# Redesigning a minibinder against a FAS1-like dehydratase domain

The target was a FAS1-like dehydratase domain-containing protein from Actinomycetes.

Target sequence: MASVGQVQDITPFDHLLGTWSEARTAPYAVSLDSIRRFVQGAMNTDDVYGNTDAAVVARFGGVVAPPLYPLNVFVRALGTPDPLDRLRDDPHWDAAGGVAAYDLPPIDTPLVKTLNGGTEARVVALAKVGDRISTQARYLDITPREGKSGPLLIVRVEVRYFEQNGMDLLRTVRTLIRR

Starting minibinder: DLPVTVTRESPSRWRVRDARGRDLVVIESEKAEEVTARLLRSGLLIVFVKREDLVQLLQAQPGPNTKIIIEN

The two are predicted to dock like this:
Amino acid sequence: MASVGQVQDITPFDHLLGTWSEARTAPYAVSLDSIRRFVQGAMNTDDVYGNTDAAVVARFGGVVAPPLYPLNVFVRALGTPDPLDRLRDDPHWDAAGGVAAYDLPPIDTPLVKTLNGGTEARVVALAKVGDRISTQARYLDITPREGKSGPLLIVRVEVRYFEQNGMDLLRTVRTLIRR
Amino acid sequence: DLPVTVTRESPSRWRVRDARGRDLVVIESEKAEEVTARLLRSGLLIVFVKREDLVQLLQAQPGPNTKIIIEN
């Protein structure tokens, strides 16, 4: 296995950057029940979310979900435990476990420990009941750095969440620190 | 609920901190007029971004350098 110093002399990860993973589409359309379960733990408010009143529906063009709802849709793969059950117990699970679900090629590095370096979420539009949400990810950059405790890789992953017409709902960038 | 503090740093930027002064999230929104937040005992952060036309509900995992940008 090549040393980290040899990795700094060669930029072996450039071929991984910018390519979107194969899109995954949620197996079910956004439903009223799933929106209401998602907002249940937040509070009882007279919100627009999951609101079927005709004036609200006309204003938004549908029954809308909260801005970060798409994150919840892709916590599980087909045949795994229902992510709504996880929201009752651990509503943060999908944010913490999302690295393995990106469906991106592996990074060939001996730096096997992964730490959370931060998250940016960019809210573009609201999902609506009936939307079929898809997601895909790409590496934005993979940068070697020298840390106080040895070499690091700084990995930035962009995920887009988009609906059946290809319009973005949410984009996230997560920074991961390999060490 | 656990205590939180919300500070407006600029016309379009708010910072949410826990009781120990640790950052939980930064909110950027050009149209927001007020931001409030709740931190649940579970660790879930709920942020309300109040605009003239609506209140946006954000459920976020707090963490290092977490930012939410509302483009519309």

All structures and binding effects described here were predicted by computation, and none was measured in a laboratory.

## The binder's strand 4 and the loop at position 53

The first mutant carried E33R, reversing the charge of a strand 4 residue that had no lasting contact with the target. Predicted affinity was essentially unchanged. The arginine found no partner either, which probably explains why the charge mattered so little. Elsewhere, binder V55 settled against target D46 and binder K67 against target E120, to no evident benefit. The starting design was retained.

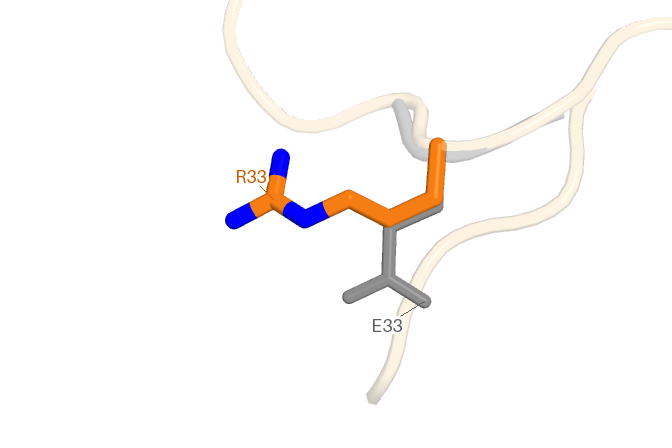
Binder replacement E33R, with the old side chain in gray and the new one in orange; target residues, blue in these close-ups, are too distant to appear. The close-ups each come from a single predicted structure, whose polar contacts are dashed; the description keeps to bonds found in a majority of the models.

The next mutant combined E33R with D53E. Binder D53 sat in a loop and hydrogen-bonded through its backbone to target R59. The pair was predicted to destabilize the complex severely, and no reliable binding pose emerged. Since E33R alone had been harmless, suspicion fell on D53E, although lengthening a side chain would not obviously break a backbone bond.

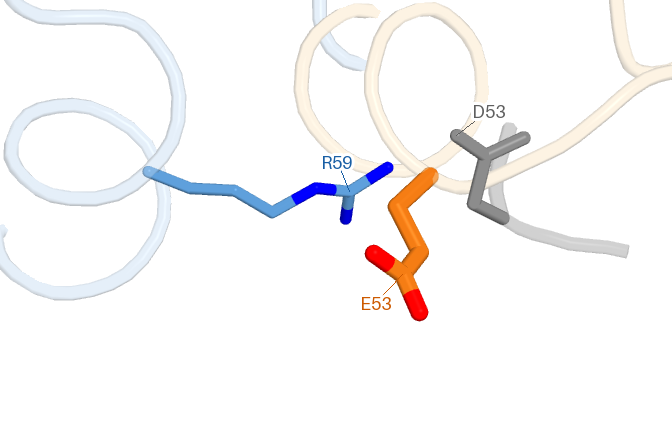
D53E near target R59, with the mutant overlaid on the earlier pose.

D53E was then paired with I69P. Binder I69, in strand 7, lay against target E120 and R122 and made backbone hydrogen bonds with A121 and V123, as neighboring strands do in a sheet. This mutant was expected to be a far weaker binder than the start, and it could not be placed with confidence. Proline lacks the amide hydrogen needed for strand pairing, a plausible cause, but its effect could not be separated from that of D53E.

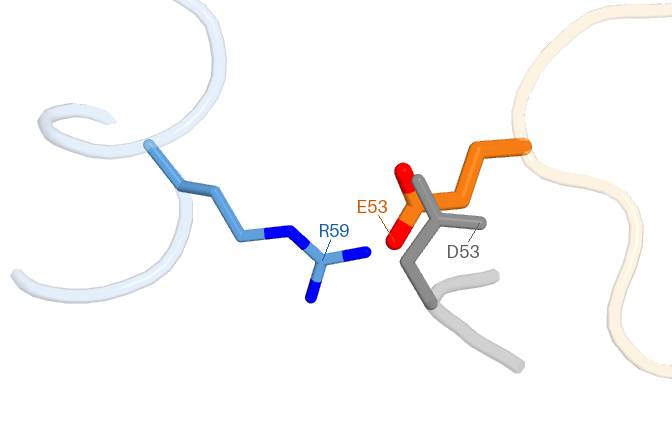
D53E and target R59, shown with the mutant superimposed on the earlier pose.

## Along the binder's strand 6

R51T and Q56H came together. Binder R51, in strand 5, had no persistent target contact, while Q56, in strand 6, rested on target P67. Predicted affinity was higher, and this mutant became the best design so far. T51 remained out of contact, and H56 still rested on P67. A flat imidazole may suit the proline ring better than a flexible glutamine does, but the partners were unchanged and neither replacement was tested alone.

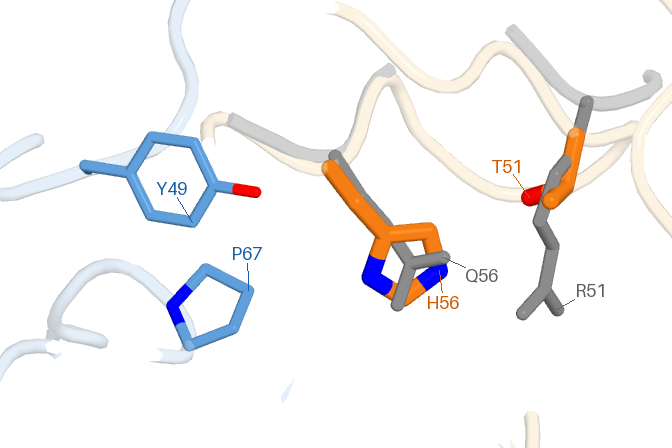
Q56H and R51T, with target Y49 and P67.

On that new background, K50D was combined with L57P. Binder K50 made no regular contact from strand 5, whereas L57 nestled against target V39, Y49 and P66 and hydrogen-bonded to Y49 through its backbone. The replacements were expected to reduce affinity sharply, and the model gave no dependable pose. Proline was the likelier culprit, since it would both distort the strand and withdraw the leucine from a hydrophobic patch, though K50D may have contributed.

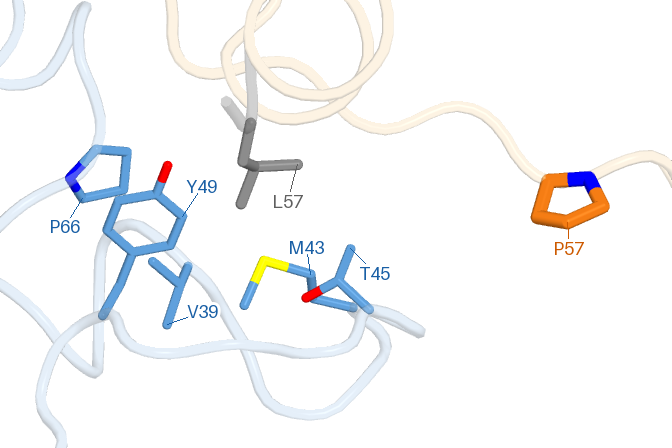
L57P overlaid on the earlier pose, among target V39, M43, T45, Y49 and P66.

Another mutant carried V55M and T66S. The backbone of binder V55 bonded to target Y49, and T66, in strand 7, only grazed target T119. Predicted affinity was much lower than for the best design so far. M55 kept the Y49 bond and added both packing and a backbone hydrogen bond with target D46, while S66 still brushed T119. Binder F48 gained contact with target N44, and binder L54 lost its packing on Y49. These shifts did not clearly explain so large a drop. Both replacements removed β-branched residues, which favor strands, so the binder's own structure may have suffered.

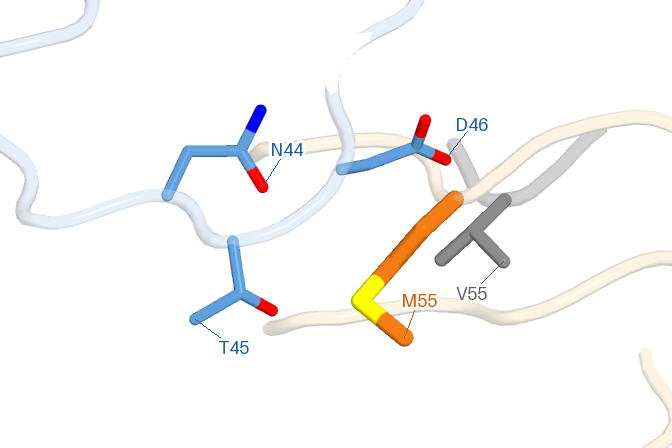
V55M beside target N44, T45 and D46.

D53E was next made alone on the design carrying T51 and H56, where the aspartate's backbone still bonded to target R59. The mutant was expected to be a much weaker binder and had no convincing pose. The extra methylene was therefore enough to upset the prediction in this background, for reasons the contacts did not reveal.

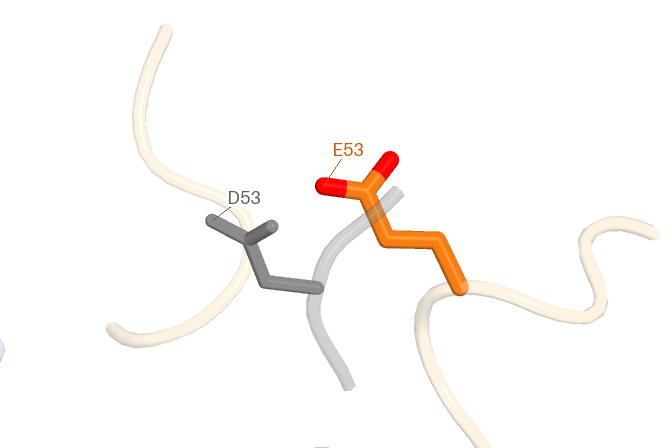
D53E superimposed on the earlier pose, with no target residue near enough to be drawn.

A60F replaced a small strand 6 residue that only just reached target L68. It was predicted to stabilize the complex, and it joined R51T and Q56H in the best design so far. The phenylalanine packed against target L68 and W93, and binder P64 also came to rest on target N116. The ring probably covered a hydrophobic surface that alanine was too short to reach.

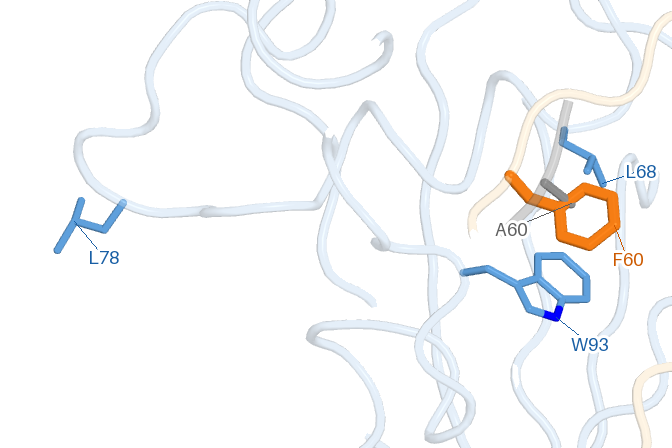
A60F with target L68, L78 and W93.

V55R then put a long, charged side chain in place of the binder valine whose backbone bonded to target Y49. Predicted affinity fell steeply, no trustworthy pose was found, and valine stayed. Both arginine and the earlier methionine are long and unbranched at the β-carbon, suggesting that this position prefers a compact, strand-forming residue.

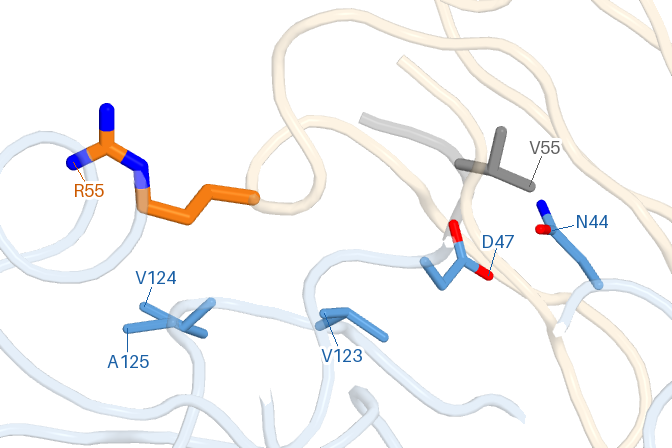
V55R overlaid on the earlier pose, near target N44, D47, V123, V124 and A125.

## The binder's strand 5 and the patch around target Y49

L44H and F48W altered strand 5, where binder L44 leaned on target R88 and binder F48 on target N44. The mutant was expected to bind about as well as the best design so far, and it was not carried forward. Neither new residue held a stable contact with the target, so the original contacts probably contributed little.

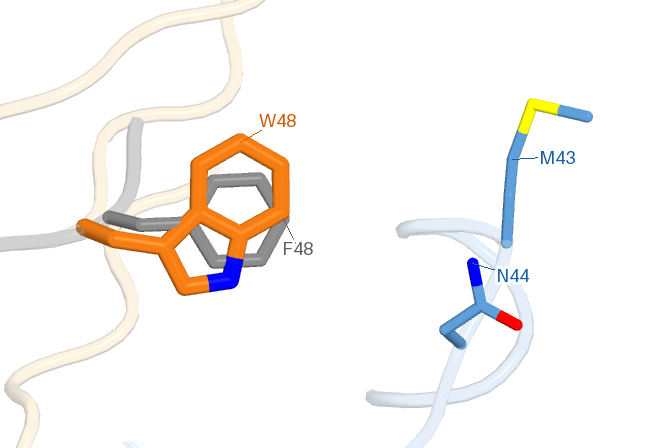
F48W next to target M43 and N44.

L57F was paired with N72D. Binder L57 packed against target V39, A42, Y49 and P66, and the C-terminal N72 hydrogen-bonded to the backbone of target V124. Predicted affinity hardly moved, and neither replacement was kept. F57 preserved all the leucine's partners and the backbone bond to Y49, while D72 lost its hold on V124. The patch apparently had room for an aromatic ring, although a gain at one position could have masked a loss at the other.

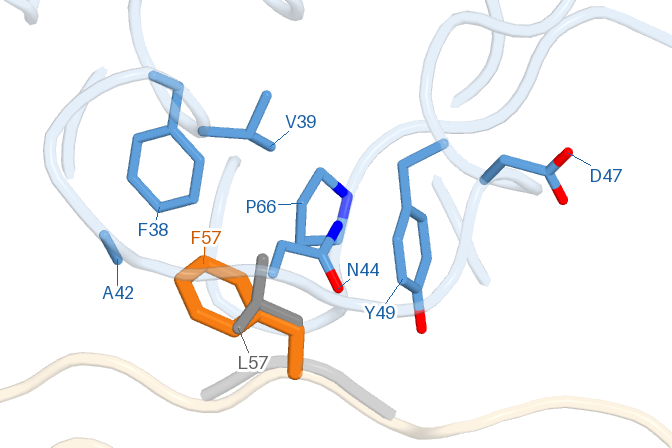
L57F among target F38, V39, A42, N44, D47, Y49 and P66.

L44W, made alone, replaced the binder leucine that lay against target R88. It was predicted to destabilize the complex greatly, leaving the pose uncertain. The histidine mutant had given up the R88 contact at no apparent cost, so the bulk of tryptophan was a likelier problem than loss of that contact.

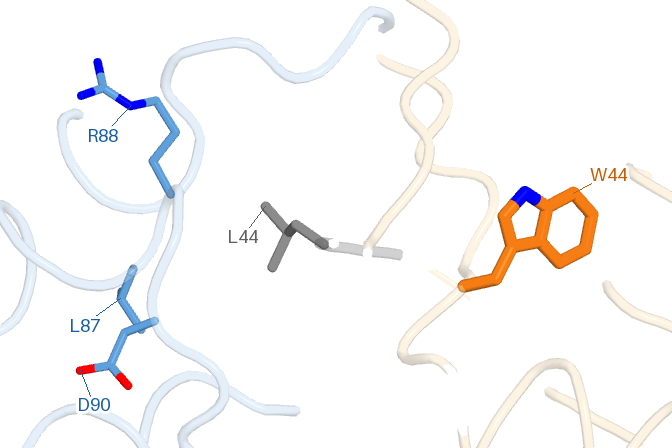
L44W superimposed on the earlier pose, with target L87, R88 and D90.

L44Y exchanged the same leucine, with its R88 contact, for tyrosine. This mutant too was expected to be a far weaker binder, and it lacked a credible pose. Large aromatic residues may crowd the interface or the binder's own fold here, where leucine and the smaller histidine ring could be accommodated. Leucine was retained.

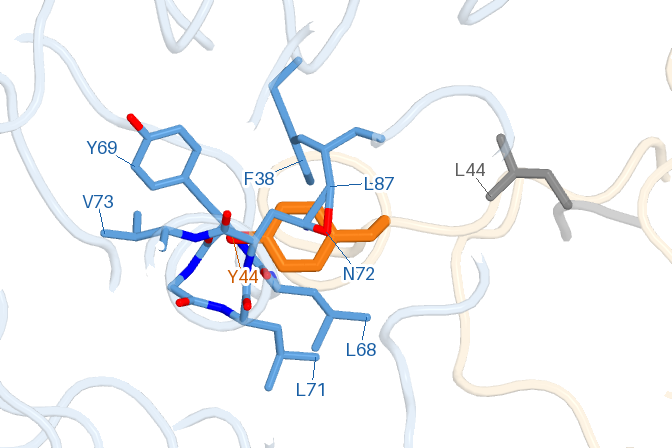
L44Y overlaid on the earlier pose, with target F38, L68, Y69, P70, L71, N72, V73 and L87.

## The binder's loops and the start of strand 6

L54G and E71D were introduced together. Binder L54 began strand 6 and packed against the target's Y49 and F60. Binder E71, just past strand 7, lay against target R122 and V123, forming a salt bridge with the arginine and backbone hydrogen bonding with the valine. The pair was expected to reduce affinity substantially. G54 lost the aromatic partners and merely skimmed target R59. D71 kept the salt bridge and backbone pairing but no longer packed on V123. Losing the leucine's hydrophobic contact and gaining glycine's flexibility probably did most of the harm, though neither replacement was isolated.

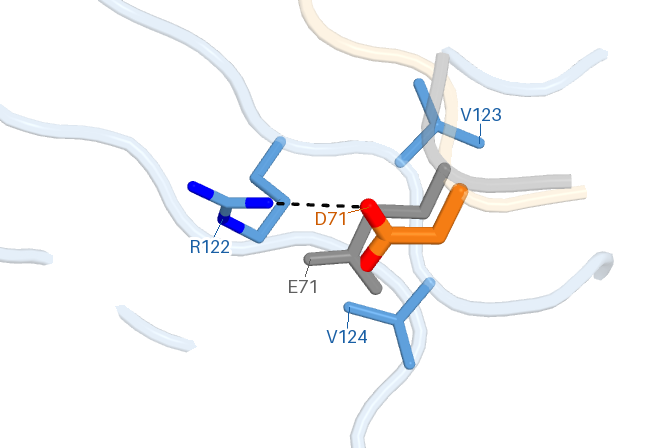
E71D alongside target R122, V123 and V124.

D53E was revisited on the design that now included A60F, with the aspartate's backbone again bonded to target R59. Predicted affinity stayed about level, and aspartate was kept. This time the complex remained well defined, and E53 preserved the R59 bond. The added packing from binder F60 may have let the interface absorb a change that the earlier design could not.

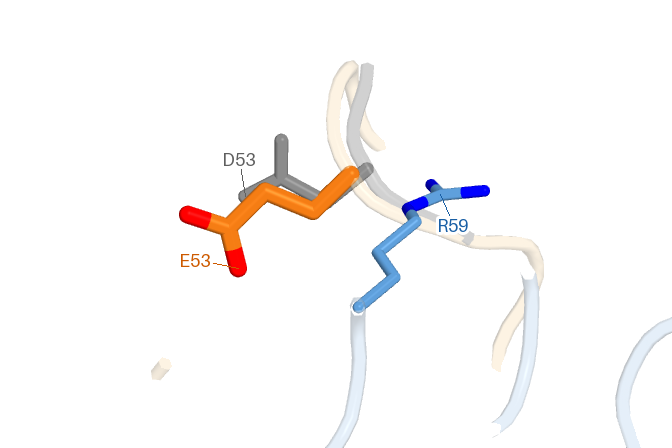
D53E beside target R59.

P64Y replaced a binder loop proline that rested on target N116. It was predicted neither to stabilize nor to destabilize the complex appreciably, and it was not adopted. The tyrosine lay on target G117 instead, and binder N65 gained packing on G118. The loop seems to have traded one modest surface contact for another.

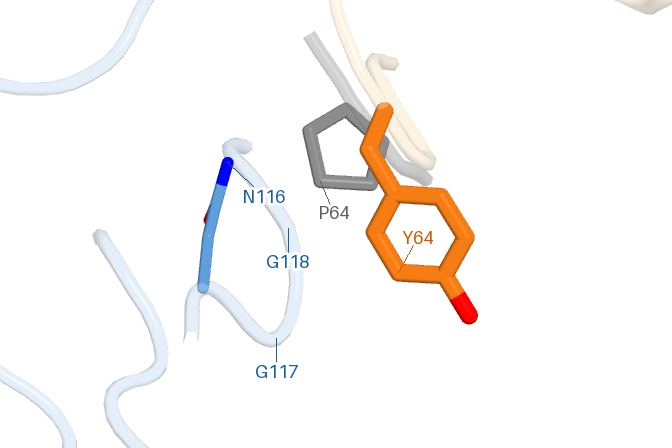
P64Y with target N116, G117 and G118.

## What this target wants from a binder

The best design overall carried R51T, Q56H and A60F. It had a confidently modelled interface and was expected to be a much stronger binder than the start.

Final minibinder: DLPVTVTRESPSRWRVRDARGRDLVVIESEKAEEVTARLLRSGLLIVFVKTEDLVHLLQFQPGPNTKIIIEN

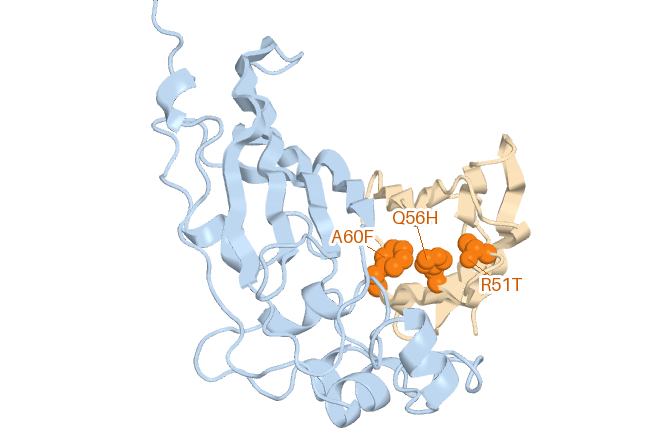
The final complex, with the target in pale blue, the binder in pale orange and the side chains that differ from the start as orange spheres.

The predictions favored hydrophobic side chains along the binder's strand 6: leucine at 54 against the target's Y49 and F60, leucine or phenylalanine at 57 against V39, A42, Y49 and P66, and the unchanged L58 against P67 and L68. The clearest individual gain came from phenylalanine at binder position 60, reaching target L68 and W93. Histidine at 56 and threonine at 51 were favored as a pair, and compact valine was preferred at 55.

The other side of the modelled interface rested on backbone pairing of binder N65, K67, I69 and E71 with target T119, A121 and V123. Salt bridges from binder K67 to target E120 and from binder E71 to target R122 accompanied it, arguing for strand-compatible residues with those complementary charges.

The predictions disfavored tryptophan or tyrosine at binder position 44 and arginine at 55. Proline at 57 or 69, glycine at 54 and methionine at 55 also looked risky, although each was tested only alongside another replacement. Aspartate was the safer choice at 53, since glutamate was tolerated only in the design containing A60F.